# Minibinder designs against a Sphingobacterium DUF4142 domain-containing protein

Target, DUF4142 domain-containing protein from Sphingobacterium: MNIQVYLWIVLSSFLSMPAVSQQGTTEESMLRNIVFMRTEGLIMTQFMEKYSKDKKILMLCNSAKDYYEKTQPTLLEVVKGKSLDLDKGQFEQIWKAAQKSFETYDVKNQAIWNSLYEEHVQASIRAYMMLLQEREWPDVTYFALEALPGLINLQEEFTKLKLK

Starting binder: SYDFSKANKHQRKVLKKYQKVQPKLIKKVMKIENTKILVKALNVLREKDKQFEKLLEKFEDSDDDDKFEDLVDDLIEDMVKEFNKTIS

Backbone model:
Amino acid sequence: MNIQVYLWIVLSSFLSMPAVSQQGTTEESMLRNIVFMRTEGLIMTQFMEKYSKDKKILMLCNSAKDYYEKTQPTLLEVVKGKSLDLDKGQFEQIWKAAQKSFETYDVKNQAIWNSLYEEHVQASIRAYMMLLQEREWPDVTYFALEALPGLINLQEEFTKLKLK
Amino acid sequence: SYDFSKANKHQRKVLKKYQKVQPKLIKKVMKIENTKILVKALNVLREKDKQFEKLLEKFEDSDDDDKFEDLVDDLIEDMVKEFNKTIS
């Protein structure tokens, strides 16, 4: 999947929603954070895929893209009708931060980049676990239950890359 | 997944029964260290949520409140049993 197209699809979907509320609940704030973390994860995937020549890392990038693609329809259904304060400037900040982090990508630094990406996956898992504990909206609980198994499996793939 | 705007008073009571049990199992999920067991436990909860959603859809326009409650009671029992077996 093209990351730029993904970002535009995500943004376009949220912008077509009614602008009813400016302030979200705690659960809306957590859901908003999940959207940003997924976007960040895909951008990191794109940069690792662009610069890596390691077949195992490229296969991991394909696994990550497949994971995000497979879980995206449920996310879109859940955010439908919810007031998430999402704008293009926030996505641009995420993109710029990821680009700055990867400006010095180098095969000598592969272990560092693997660790950064694995840390992001771990942080994402923690965010979903926190979302599971917030149960104001059963459809958000359902999404978290849908999204967590594949993300944990993706973390296991990163762990295998670090076997030393 | 859930549309509660159409639920009658009885259906909301039954929903609350389901919502009292699931959080207890989620708390146990937070303590699972083995990732293979964690994934299996999460999949049990996910599959039971799917089954509950189907029950809500099936009984959306139904007057058979006793049947709905019996099926949800069975679902809750199966969820707890299957979850506990998975984490044992």

All structures and binding outcomes here are computed predictions, not measurements.

Design 1. The edit F4Y, in the binder's N-terminal loop, scores above the starting sequence. Either ring rests against target P138, while binder Y2 loses its contact with that proline. The added hydroxyl may suit a partly exposed site, but the contacts do not explain the gain. This becomes the working design.

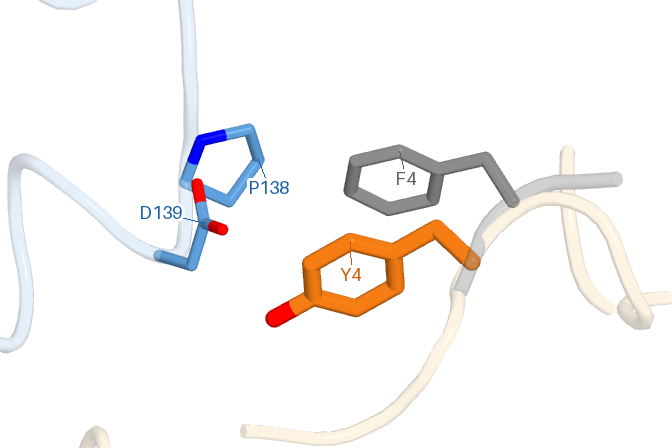
F4Y beside target P138 and D139, with the old side chain in gray, the new one in orange and target residues in blue. The close-ups each come from a single predicted structure, whose polar contacts are dashed; the description keeps to bonds found in a majority of the models.

Design 2. M30K, in binder helix 1, is predicted to destabilize the complex. Methionine lies across target M129, L132 and Q133, whereas lysine reaches only the polar Q133. A charged tip probably makes a poor partner for the two hydrophobic side chains. M30 stays.

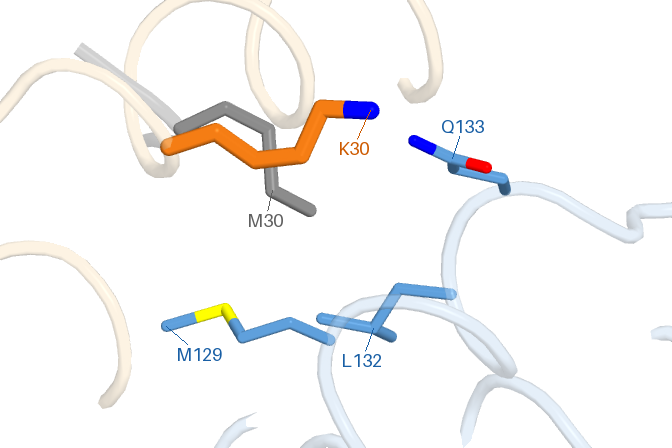
M30K with target M129, L132 and Q133.

Design 3. With Q19I in helix 1, the binder is less likely to bind, by the model. Glutamine only grazes target R135 and P138, and isoleucine settles against P138. The closer contact does not account for the drop, and Q19 is retained.

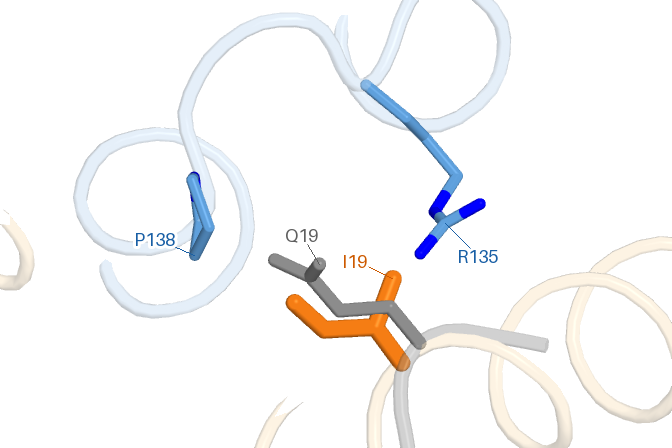
Q19I near target R135 and P138.

Design 4. L38S, in binder helix 2, scores below the working design. Leucine meets target I152, but the short, polar serine has no lasting contact with the target. Binder L42 picks up target P149, while binder M30 loses target L132 and Q133. The net loss of hydrophobic packing is the likely cost, and the edit is dropped.

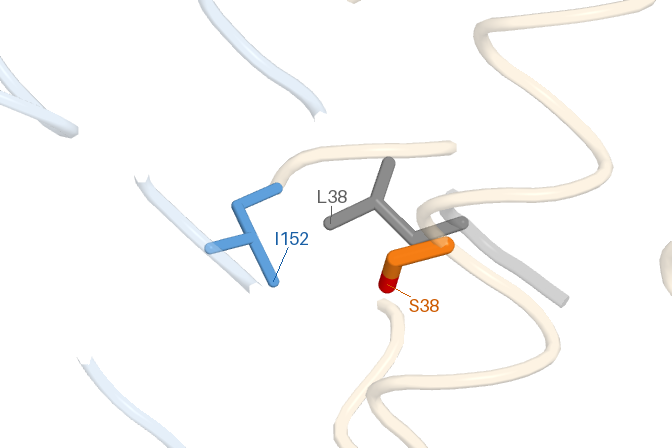
L38S opposite target I152.

Design 5. At the same position, L38F is predicted to destabilize the complex severely. Where leucine sat against target I152, there is now no reliable placement of the binder from which to read contacts. The rigid ring may be too bulky. Taken with serine, this suggests that the site needs both hydrophobicity and the right shape, so L38 remains.

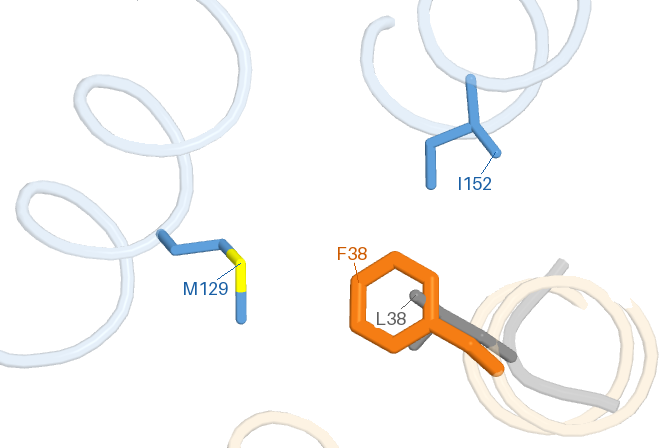
L38F with target M129 and I152.

Design 6. L42A, one turn further along helix 2, scores far below the working design. Leucine presses against target L148, and the alanine variant cannot be positioned on the target with confidence. A lone methyl group presumably leaves too much of this nonpolar surface uncovered. L42 is kept.

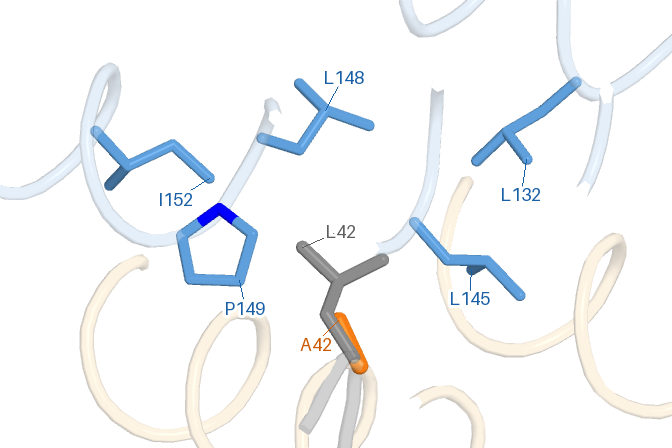
L42A laid onto the earlier design's pose, with target L132, L145, L148, P149 and I152.

Design 7. The helix 1 edit I26L makes binding less likely, by the model. Both isomers touch target L132 and R135, but with leucine, binder M30 no longer reaches L132. Moving the branch point may disturb how the two binder side chains share this patch. The working design keeps I26.

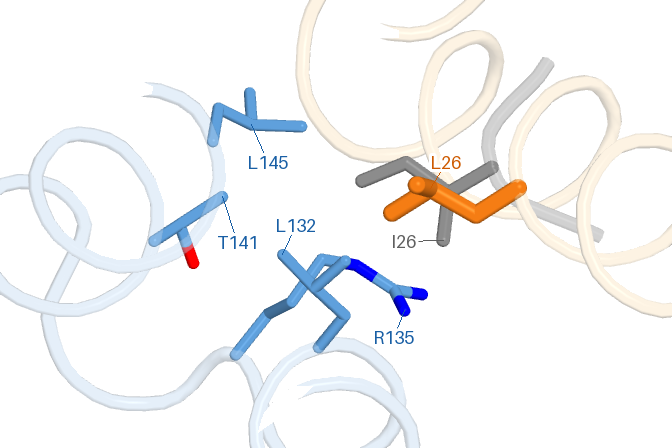
I26L among target L132, R135, T141 and L145.

Design 8. A large predicted destabilization follows from V29E in helix 1. Valine only brushes target M129, and the glutamate variant yields no dependable model of the complex. So faint a contact seems too little to explain the loss, and the trouble may instead be a charge placed beside a hydrophobic patch. V29 stays.

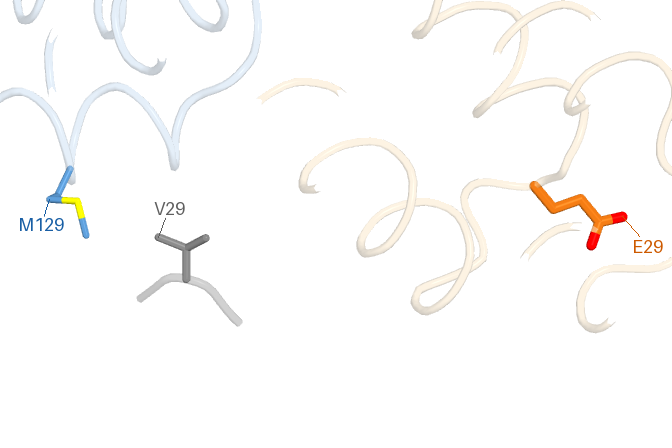
V29E overlaid on the earlier design's pose, next to target M129.

Design 9. R46H, in helix 2, scores far above the working design. Arginine lies against target L145 and E146, and histidine keeps both while adding Y142. Binder E53 also gains target Y142, and binder L42 gains target P149. The compact ring plausibly fits beside the tyrosine better than a long, flexible side chain, letting the helix seat more fully. H46 is carried forward with Y4.

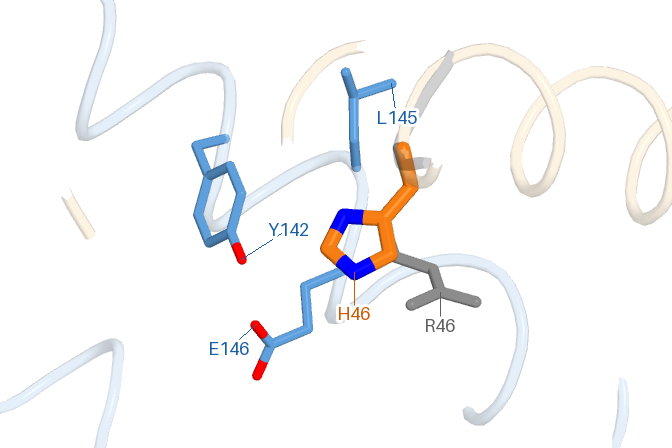
R46H with target Y142, L145 and E146.

Design 10. M30K, now made alongside H46, leaves the binder far less likely to bind, by the model. Methionine's contacts with target M129, L132 and Q133 shrink to a glancing touch on Q133. Binder V29 comes to rest on target M129, apparently without compensating. As in design 2, lysine seems ill suited to this largely nonpolar patch, and M30 is retained.

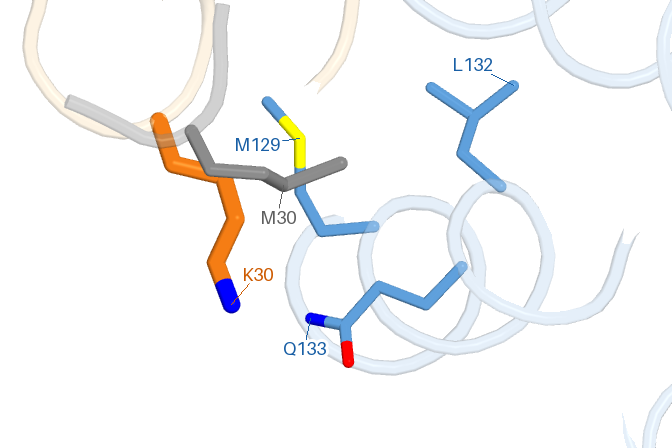
M30K shown against target M129, L132 and Q133.

Design 11. H46P is predicted to destabilize the complex strongly. Proline holds on to target Y142 and L145 but loses E146. Although binder I26 gains target R135, the N-terminal loop gives up contacts: S1 loses its backbone hydrogen bond to target E77 and its contact with target Y142, and Y4 leaves target P138. Proline lacks the amide hydrogen that a helix relies on, so it probably distorts helix 2. H46 stays.

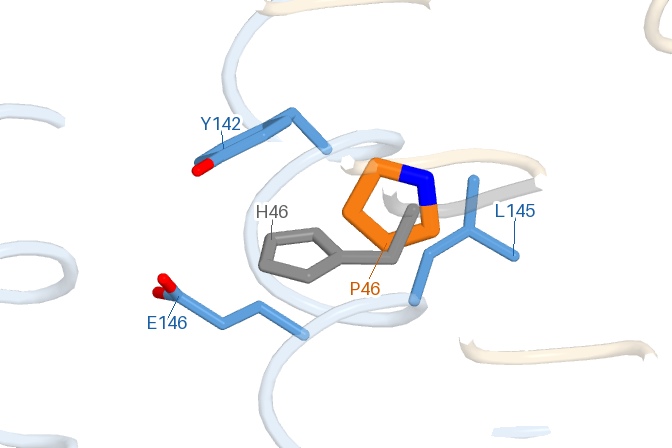
H46P beside target Y142, L145 and E146.

Design 12. P23G, in helix 1, is predicted to stabilize the complex. Proline leans on target R135, which glycine scarcely reaches, but binder I26 now meets R135 and binder L15 meets target P138. Glycine is itself a poor helix former, so the benefit may come from removing proline and letting the helix settle. The edit joins Y4 and H46 in the working design.

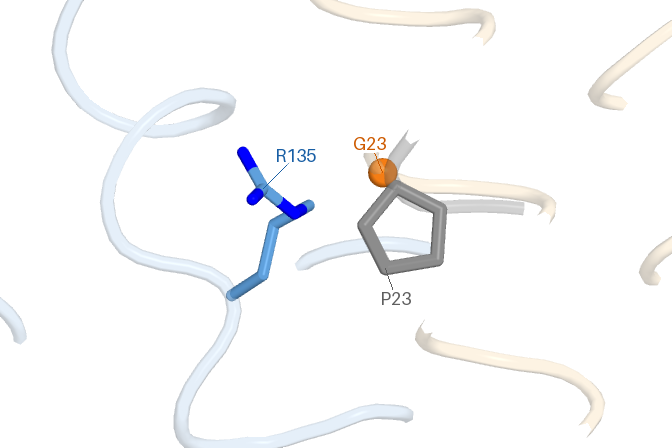
P23G next to target R135.

Design 13. E53Y, in helix 2, scores about level with the working design. Tyrosine keeps glutamate's contact with target Y142 and adds a hydrogen bond to the backbone of target P138. Meanwhile, binder S1 loses its hydrogen bond to target E77 and its contact with Y142, and binder Y4 loses target D139. These changes may cancel, and the edit is not adopted.

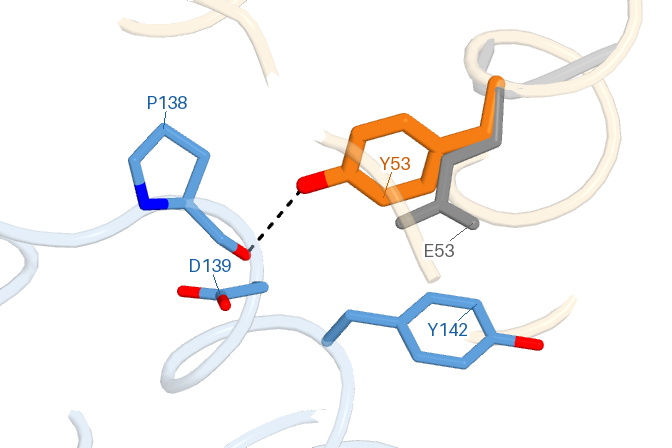
E53Y with target P138, D139 and Y142.

Design 14. With L15F in helix 1, the binder is about as likely to bind as before, by the model. Either side chain covers target P138. With phenylalanine, binder S1 and E53 lose target Y142, and binder Y4 loses target D139. The site appears to accept both hydrophobic residues without rewarding the larger one, so L15 remains.

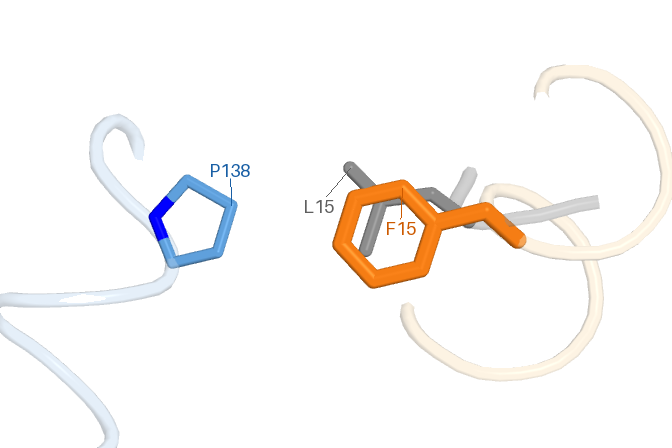
L15F beside target P138.

Design 15. I26D scores far below the working design. Isoleucine's packing against target L132 and R135 gives way to a salt bridge with R135, and binder M30 also loses L132. Binder Q19 gains a hydrogen bond to the R135 backbone, and binder V29 reaches target M129. These additions probably cannot repay the lost nonpolar cover on L132, which I26L also reduced. I26 is kept.

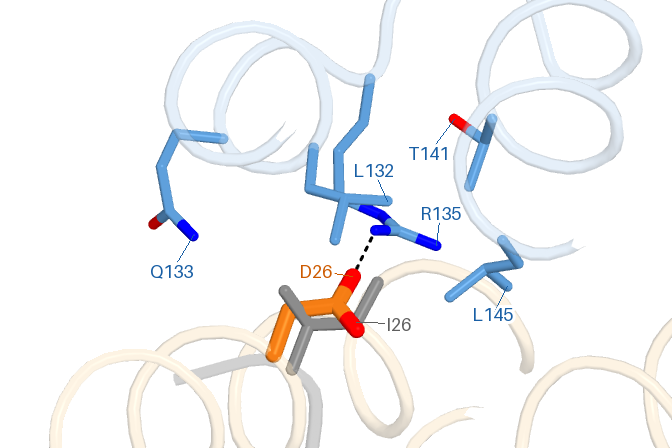
I26D among target L132, Q133, R135, T141 and L145.

Design 16. T35R, near the start of helix 2, leaves the predicted stability essentially unchanged. Threonine and arginine each lie against target E156. No salt bridge appears despite the opposite charges, which may be why arginine adds nothing. T35 stays.

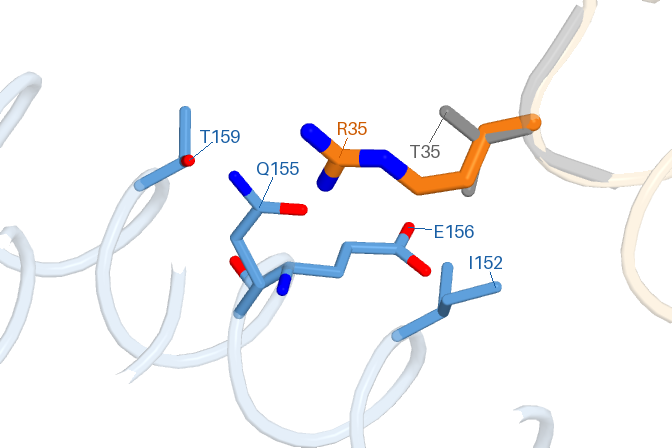
T35R with target I152, Q155, E156 and T159.

Design 17. D49F, in helix 2, scores about the same as the working design. Aspartate touches only target Y142, while phenylalanine spreads over target P138, T141 and Y142. Binder K50 loses its own contact with Y142, possibly offsetting the wider coverage. The edit is not carried forward.

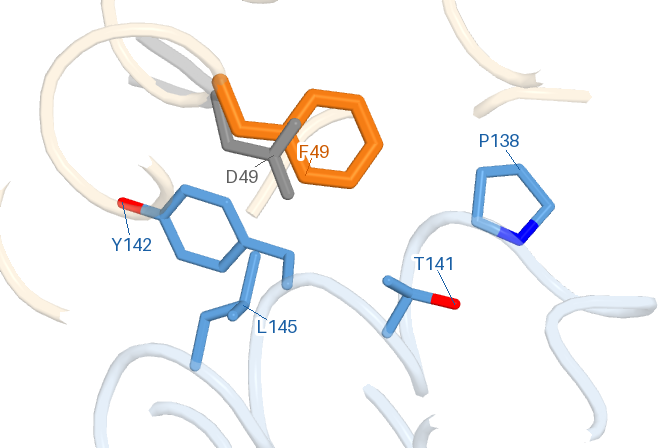
D49F with target P138, T141, Y142 and L145.

The best of the series is design 12, which carries F4Y, P23G and R46H. It scores far above the starting binder, and its interface is predicted with confidence.

Final binder: SYDYSKANKHQRKVLKKYQKVQGKLIKKVMKIENTKILVKALNVLHEKDKQFEKLLEKFEDSDDDDKFEDLVDDLIEDMVKEFNKTIS

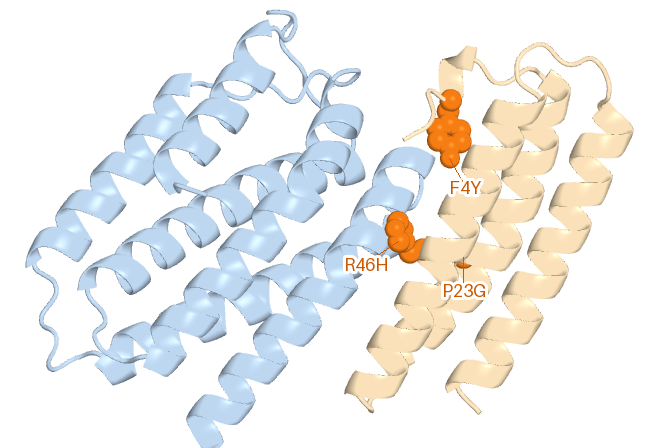
The final complex, with the target in pale blue, the binder in pale orange and the side chains that differ from the start as orange spheres.

The predictions favor a binder that covers the target's hydrophobic helical surface with closely fitting nonpolar side chains. On binder helix 1, these are I26, against target L132 and R135, and M30, against target M129 and L132. On helix 2, L38 meets target M129 and I152, and L42 meets target L148 and P149. Binder V39 and L45 extend this strip over target I152 and L145, though neither is varied here.

Beside the strip, the model prefers histidine to arginine or proline at binder position 46, where it touches target Y142, L145 and E146. It also prefers tyrosine to phenylalanine at position 4, over target P138, glycine to proline at 23, and glutamine to isoleucine at 19. Binder positions 15, 35, 49 and 53 each tolerate the larger residue tried, with no clear gain.

The predictions argue against charge at binder positions 26, 29 and 30, small side chains at 38 and 42, a bulky ring at 38, and proline within either helix. Even the swap from isoleucine to leucine at 26 carries a predicted cost. A new salt bridge or hydrogen bond is best weighed against the packing lost around it.